The target was the ATP-binding protein of a metal ABC transporter from Nocardia.

Its sequence was: MRLSGARLSFGERTLWEGLDLEVEAGEFIAVLGPNGSGKTSMLRMLLGQVALSAGTAEVAGAPARLGNPAIGYVPQQKTIEGGAQLRGVDLVGLGVDGHRWGIGFRGRNHRKRKVAEAISAVGAEQFAYAPLDALSGGEQQRLRVAQALAGDPKVLLCDEPLLSLDLANQRLVSELIDKRRRSHDTAVLFVTHEINPILPLVDRVLYLVDGQFRIGTPDEVMNSETLSELYGTEVDVLRVRGRLVVVGTGDAMDALGESGAAHCHGENRHNHGAHRSEARA

The starting design was a minibinder of 63 residues: MSEEELNEYYREWAKEFDLETLEALESYLESELREYGFFLKPNQDYLLEEAQQEIAEKRRRQQ

The two are predicted to dock like this:
């Protein structure tokens, strides 16, 4: 996947511009930033839903467009309003490009095999035949991941895939994605507001704030100097037992969009005079 | 693959389901389209269209 001089604007509001990014096969990119920074809009652009205002975007050697079969997409989990009686296997089947293998037996057999493989890949055999409304949020999310993987994508786009999951399911889902990207050289763009669940898996961070961005390793981006420059205000980044905690002055934590990191520290905002060093871990 | 071949593939898939499952599938695909403004996977518009036709056909046979 490649972005070259990419700009995304809506009217006079530019979400980001001059974005150059080349994502290698099997690379895991975390996309971070406050709400409204253009994280979800970037995924919609790569899916061909929204056009760039300048520059180019390519996915698997083709321009970003609607219906690109090289893309798997894991949407932000939402309450299912329709199709509550749809079985997990039928949901996963929606992710297969079986028409590319021909009509009749070849297409059907390919679809069924890819569904079975995807179900096995996410460990969903025990619940895949159940209706979606009978499943937990974690089980539904595993089936959503299976749906995204069933077409053997070259690029996996994830929009807050861990949101509303308990810690055990956050680990399970993130590890499934990491295993797939390593075994199949699938490039991953992982949009999230909380980096800590995936921090050990991340190769690079793309951090978006107010039309600006930073790209690099977690160490190059997730530090006090870089985030203070990017936000235009004082931001402290602490490392506690391999976790990142982002602390701003006063109410800056709410503006930073790092509520998960603040969650790790609890309610320490009332004690602004103290900072915690990594040595205390 | 031509538009005619895409329609045939998805028609054969839609025929694999009973009426209750087709109605659940239609409701799901319509809900996804309302929620996101686009289909999450390529060619789901073909599947929705063929599912709607198969629903109509199966309902006629139940008279």
């Amino acid at each position: 996947m490649r972005l070259s001089g990419a700009r995304l604007s809506f009217g006079e509001r530019t979400l980001w511009e001059g974005l150059d990014l080349e994502v290698e096969a099997g690379e895991f990119i975390a996309v971070l930033g406050p709400n409204g920074s253009g994280k979800t809009s970037m995924l919609r652009m790569l899916l061909g839903q929204v056009a760039l205002s300048a520059g180019t975007a390519e996915v698997a050697g083709a321009p970003a467009r609607l219906g690109n079969p090289a893309i798997g997409y894991v949407p932000q989990q939402k309450t299912i309003e329709g199709g509550a009686q749809l079985r997990g296997v039928d949901l996963v089947g929606l992710g297969v490009d079986g028409h590319r293998w021909g009509i009749g037996f070849r297409g059907r057999n390919h679809r069924k095999r890819k569904v079975a493989e995807a179900i096995s890949a996410v460990g969903a055999e025990q619940f895949a035949y159940a209706p979606l409304d009978a499943l937990s949020g974690g089980e539904q999310q595993r089936l959503r991941v299976a749906q995204a993987l069933a077409g053997d994508p070259k690029v996996l786009l994830c929009d807050e895939p861990l949101l509303s999951l308990d810690l055990a399911n956050q680990r399970l889902v993130s590890e499934l994605i990491d295993k797939r990207r390593r075994s199949h050289d699938t490039a991953v763009l992982f949009v999230t507001h909380e980096i800590n669940p995936i921090l050990p898996l991340v190769d690079r961070v793309l951090y978006l704030v107010d039309g600006q961005f930073r790209i690099g390793t977690p160490d190059e981006v997730m530090n006090s100097e870089t985030l203070s420059e990017l936000y235009g205000t004082e931001v402290d980044v602490l490392r506690v037992r391999g976790r990142l905690v982002v602390v701003g002055t006063g109410d800056a934590m709410d503006a930073l969009g790092e509520s998960g990191a603040a969650h790790c520290h609890g309610e320490n905002r009332h004690n602004h005079g103290a900072h915690r060093s990594e040595a205390r871990a | 693959m031509s538009e005619e071949e895409l329609n045939e593939y998805y028609r054969e898939w839609a025929k694999e389901f009973d009426l209750e499952t087709l109605e659940a599938l239609e409701s799901y695909l319509e809900s996804e389209l309302r929620e996101y403004g686009f289909f999450l996977k390529p060619n789901q518009d073909y599947l929705l269209e063929e599912a709607q036709q198969e629903i109509a056909e199966k309902r006629r046979r139940q008279q």

The site combined a hydrophobic patch, formed by target residues I80, L86, L91 and L94, with the basic side chains of K78, R108, R111 and R144 and a loop carrying H99 and I103. The binder met this surface mainly through its first two helices and the loop that followed them. No experiments were involved, and every structure and effect on binding described here was a computational prediction. Each round altered the running best and was compared with it.

In the first round, W13->N and Q44->R gave a poorer predicted binder. In the binder's first helix, W13 had rested against target G93, L94 and R111, whereas asparagine only grazed R111, and the salt bridge from binder E16 to R111 also disappeared. The new arginine in the third helix lay against target L94 and hydrogen-bonded to Q147. Losing the large ring may have outweighed these gains, although the two effects were not separated.

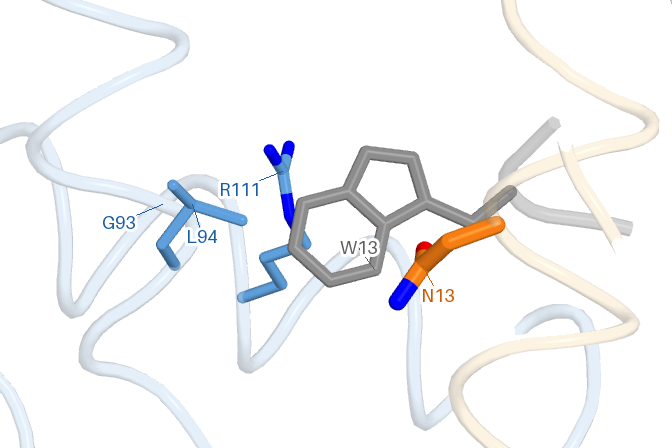
The W13->N substitution near target G93, L94 and R111, with the old side chain in gray, the new one in orange and target residues in blue. Here and below, any dashes link polar atoms that lie close in one sampled model; a bond that most other predictions lack is treated as absent in the text.

The second round paired L25->M with S27->A, both in the second helix, and the predicted effect was positive. Methionine kept the leucine's contact with target L86 but not with L94, while alanine stayed against target G82 and gave up a hydrogen bond to the G83 backbone. Binder Y28 newly reached target I80. These mixed changes did not clearly explain the gain. Both substitutions entered the running best.

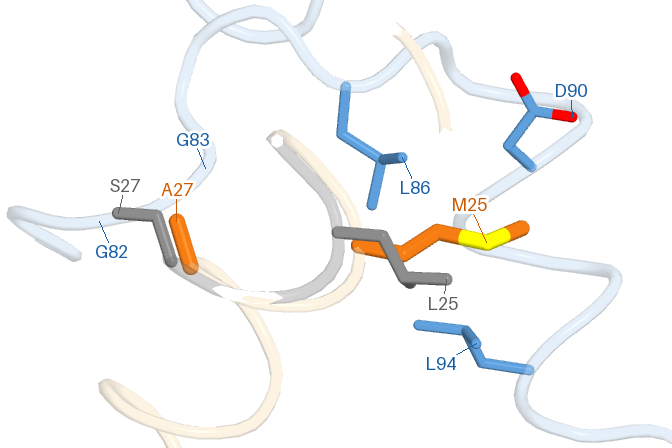
L25->M and S27->A, shown with target G82, G83, L86 and L94.

In the third round, E5->W left predicted binding essentially unchanged. The glutamate, early in the first helix, had only brushed target I103, and tryptophan spread across H99, G102 and I103. Extra contact with this target loop thus brought no evident benefit, and the substitution was not kept.

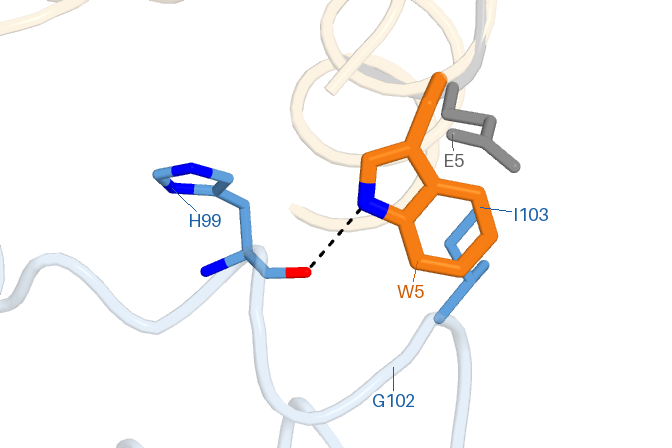
E5->W beside target H99, G102 and I103.

The fourth round combined F17->A and N43->H, which were predicted to weaken binding greatly. Both positions lay in binder loops. Alanine lost the phenylalanine's marginal contact with target D90, and histidine replaced a hydrogen bond to target H99 with one to the L94 backbone. The binder also shifted on the target, separating its W13 from target G93 and breaking the salt bridge between its E16 and target R111. That displacement may have mattered more than either local change, and the running best stood.

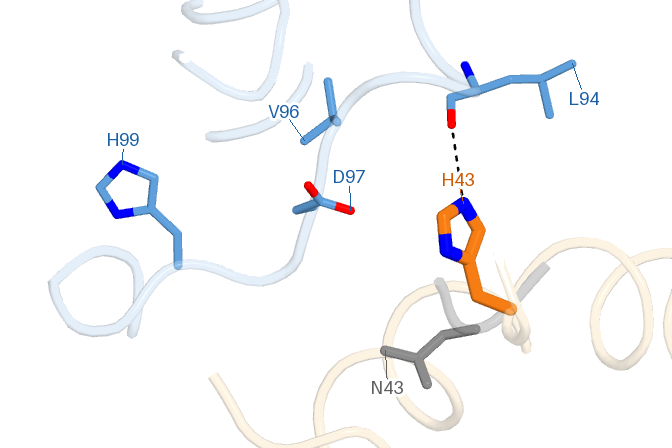
N43->H with target L94, V96, D97 and H99.

With W13->D and Y28->H, the fifth-round variant was expected to be a weaker binder. Aspartate formed a salt bridge to target R111 but lacked the tryptophan's contact with G93, and binder E16 lost its own bridge to R111, so one ion pair merely replaced another. In the second helix, histidine retained the tyrosine's contacts with target L86, L91 and L94 but did not reach I80. Neither substitution could be blamed alone, and neither was retained.

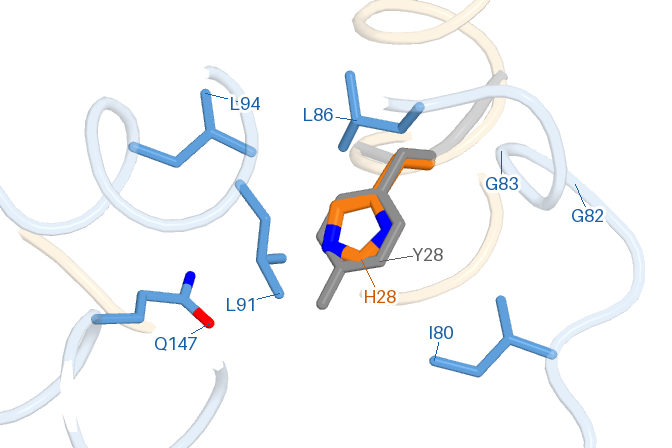
Y28->H among target I80, L86, L91 and L94.

The sixth round introduced E32->T and K41->G and yielded a better predicted binder. In the second helix, a glutamate that had scarcely reached target Q147 gave way to a threonine lying against I80. In the following loop, glycine lost the lysine's contact with target G95 and only skimmed L94. Elsewhere, binder M25 gained contact with target L94, and binder S31 hydrogen-bonded to the target G82 backbone. The threonine's methyl group may have suited its nonpolar neighbour, or glycine may have eased the loop's conformation. The pair was carried forward.

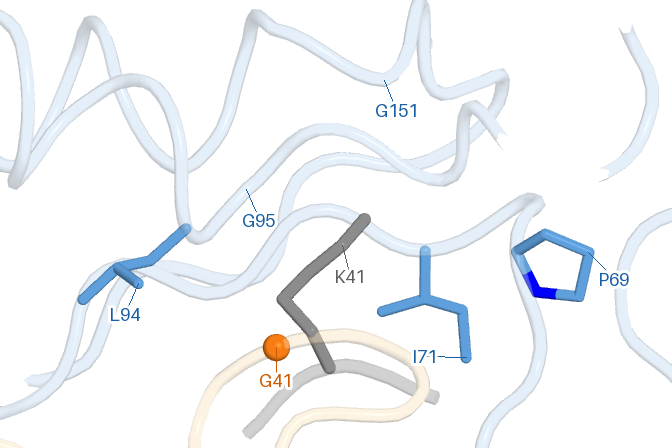
K41->G near target P69, L94 and G95.

For A24->G and Q53->K, tried in the seventh round, the predicted effect was strongly negative. Binder A24 had sat against target Q85 and L86, while Q53, in the third helix, had made no lasting contact. The variant could not be placed reliably on the target, so its contacts were unknown. Glycine removes a methyl group and tends to destabilise helices, which made it the more plausible cause, though an unproven one. Both substitutions were dropped.

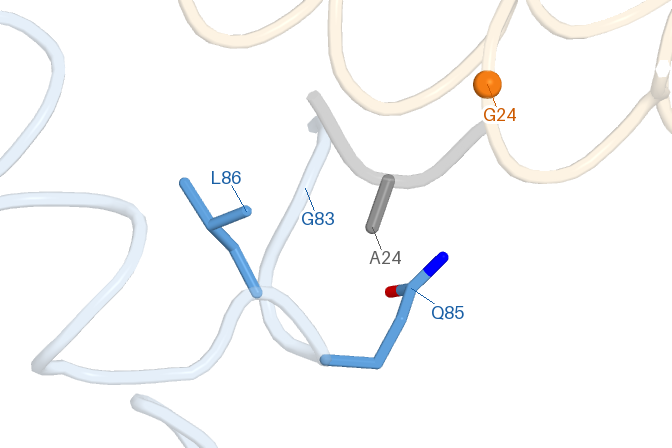
A24->G with target G83, Q85 and L86, the variant superimposed on the earlier design's pose.

In the eighth round, Y28->D alone was predicted to strengthen binding. Tyrosine had covered target I80, L86, L91, L94 and L132. Aspartate kept only L86 of these but formed salt bridges with target K78 and R144. Nearby, binder T21 and M25 gained contact with target D90, while binder T32 lost I80 and S31 lost its bond to the G82 backbone. Pairing with the basic residues beside the hydrophobic patch appeared to be worth more than broad aromatic contact, and this variant became the running best.

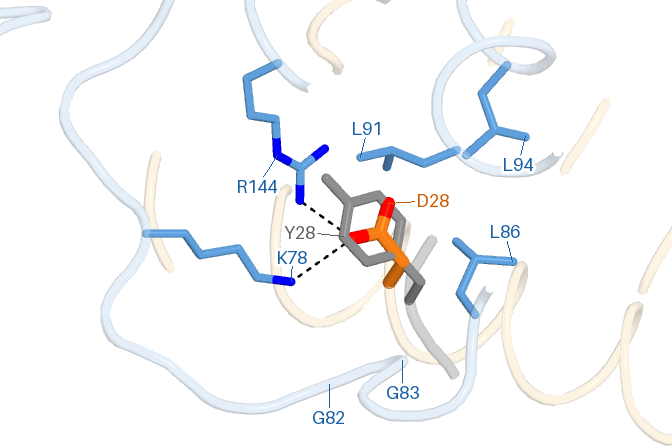
Y28->D with target K78, L86, L91, L94 and R144.

The ninth round made the substitution D28->Q, producing a far poorer predicted binder. Glutamine touched target L86 and L91, but the salt bridges to K78 and R144 were gone, as were the contacts of binder T21 and M25 with target D90. Because glutamine is polar but neutral and longer, the result suggested that the aspartate's charge, perhaps together with its short reach, mattered more than polarity alone. D28 was kept.

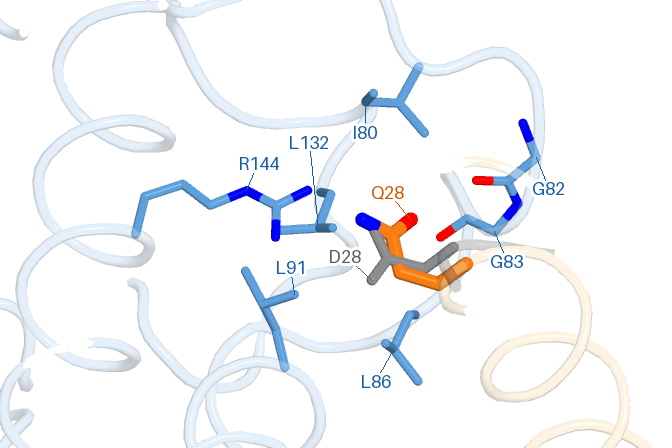
D28->Q alongside target L86, L91 and R144.

E16->F and F38->I followed in the tenth round, and the variant was expected to be a much weaker binder. Binder E16 had lain against target R108 and formed the salt bridge to R111. Binder F38, in the loop after the second helix, had nestled among target R44, L47, Q49 and Y73. No dependable bound arrangement emerged for the variant. Removing the charge, replacing the flat ring with a smaller branched group, or both could have been responsible, and the running best was unchanged.

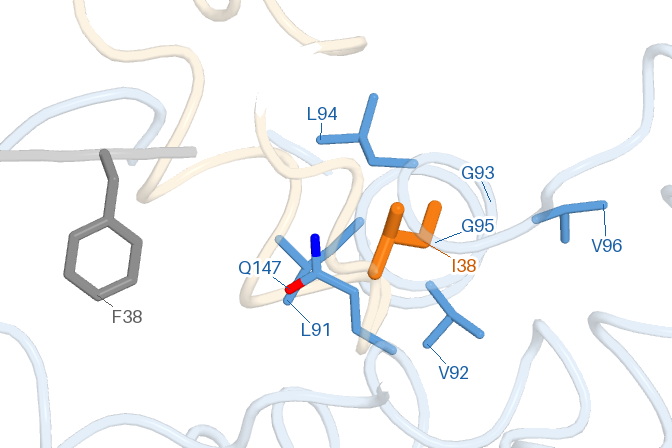
F38->I with target L91, L94, G95 and Q147, the variant overlaid on the earlier design's pose.

The eleventh round brought A24->Y and R34->Y into the second helix, with a large negative predicted effect. The alanine had contacted target Q85 and L86, and the arginine had leaned on target I80. The variant's position on the target was too uncertain to assign new contacts, and it was set aside. Together with the glycine variant, it hinted that position 24 suited a small, helix-forming side chain, although each test included a second substitution.

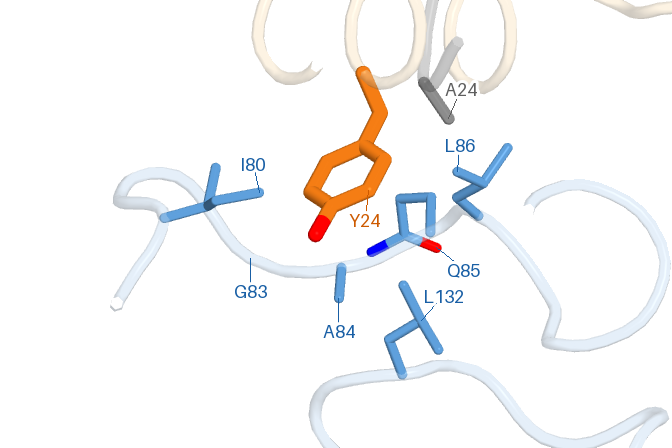
A24->Y near target I80, Q85, L86 and L132.

In the twelfth round, D28->Y and S31->D were predicted to weaken binding. Tyrosine recovered its contacts with target I80, L86, L91 and L94 at the expense of the salt bridges to K78 and R144. One helical turn along, the new aspartate hydrogen-bonded to the target G82 backbone, whereas serine had bonded to K78. An acid at position 31 therefore did not appear to stand in for one at position 28, and the pair was not adopted.

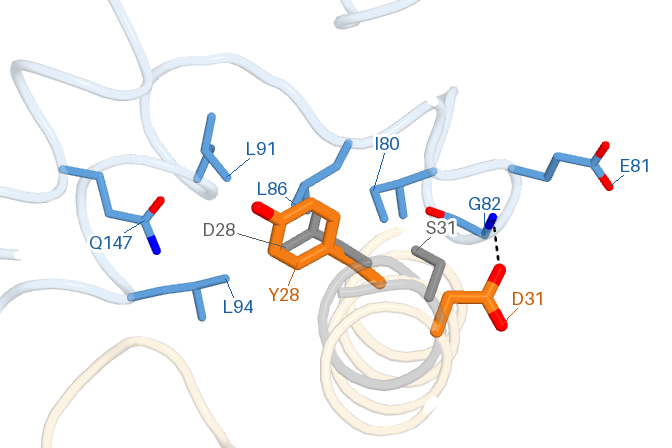
D28->Y and S31->D with target I80, G82, L86, L91 and L94.

The thirteenth round tested E16->Y by itself, and the result was a much poorer predicted binder. Tyrosine still lay against target R108 but could not form the salt bridge to R111, and the distant binder E35 lost its hold on target I80. This pointed to the negative charge as the useful feature at position 16, in keeping with the earlier phenylalanine variant. The glutamate stayed.

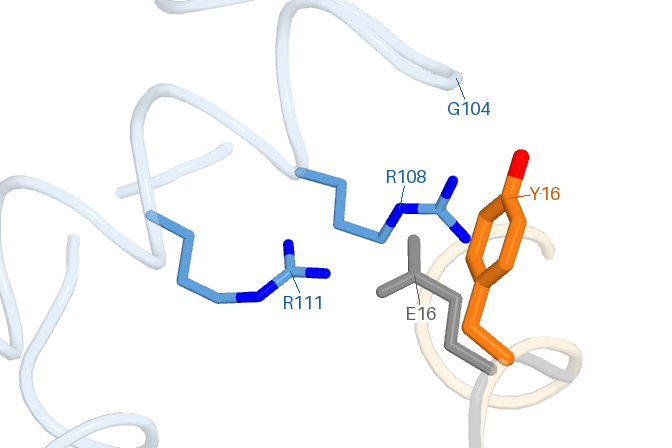
E16->Y beside target G104, R108 and R111.

The predicted effect of E12->N in the fourteenth round was roughly neutral. Both side chains touched target I103 from the first helix, suggesting that this contact did not need a charge. A backbone hydrogen bond from binder Y36 to target R44 was lost without apparent cost. The running best remained as it was.

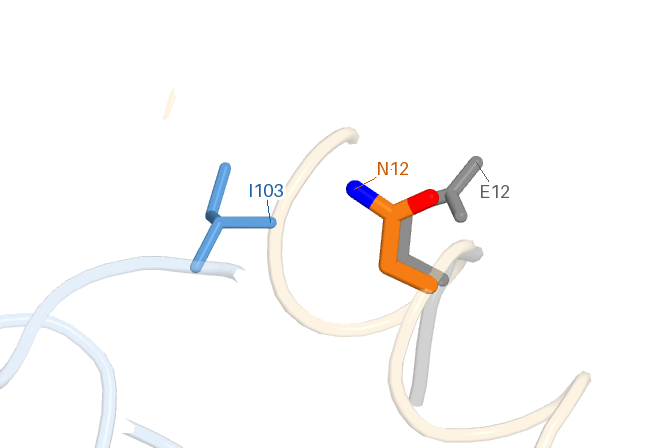
E12->N next to target I103.

In the fifteenth round, D28->A with L29->F was predicted to weaken binding sharply. The aspartate had bridged to target K78 and R144, and its neighbouring leucine had rested on target L94. No trustworthy placement was found for the variant, which was discarded. Alanine necessarily removed the charge, consistent with the other replacements of D28, but crowding by the larger phenylalanine may also have contributed.

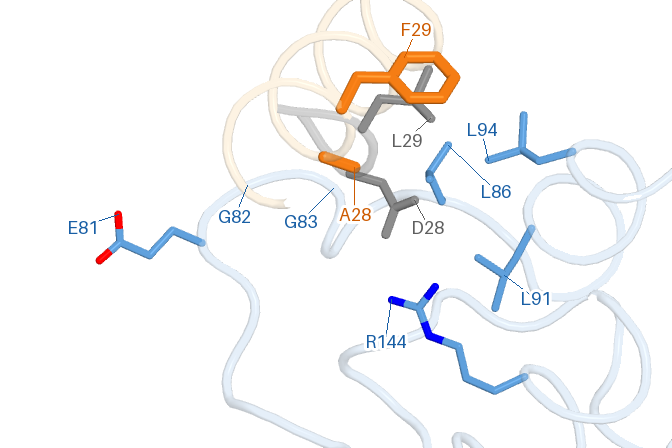
D28->A and L29->F with target L86, L91, L94 and R144.

The best design overall came from the eighth round and carried L25->M, S27->A, Y28->D, E32->T and K41->G. It was a far better predicted binder than the starting design, and its interface was modelled with confidence.

Its sequence was: MSEEELNEYYREWAKEFDLETLEAMEADLESTLREYGFFLGPNQDYLLEEAQQEIAEKRRRQQ

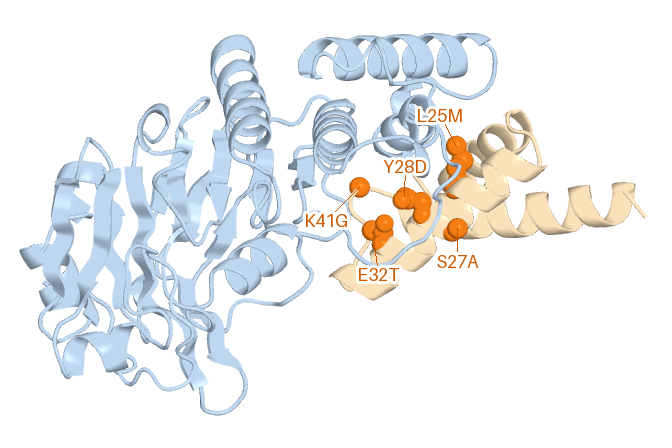
The whole final complex, with the target in pale blue, the binder in pale orange and side chains that differ from the start as orange spheres.

Taken together, the predictions favored a binder that set acidic side chains against the target's basic residues and covered the hydrophobic surface between them. Single substitutions gave the clearest support to binder D28, facing target K78 and R144, and binder E16, facing target R111. Less directly, paired substitutions favored a large aromatic residue at binder position 13 against target G93 and R111, alanine at 24 against Q85 and L86, and phenylalanine at 38 against the target's L47 and Y73. In the modelled complex, binder M25 and L29 also covered target L94, while binder E35 and Y36 hydrogen-bonded to the backbone of the target loop from Q76 to I80, though these last two positions were never varied.

The predictions argued against neutral replacements at binder positions 16 and 28, even where the new side chain preserved nonpolar contact, and more tentatively against small polar residues at 13 and either glycine or a bulky ring at 24. Binder positions 5 and 12, facing the target loop around I103, tolerated the changes tried but gained nothing from them. At this site, well-placed charge did more for predicted binding than added contact alone.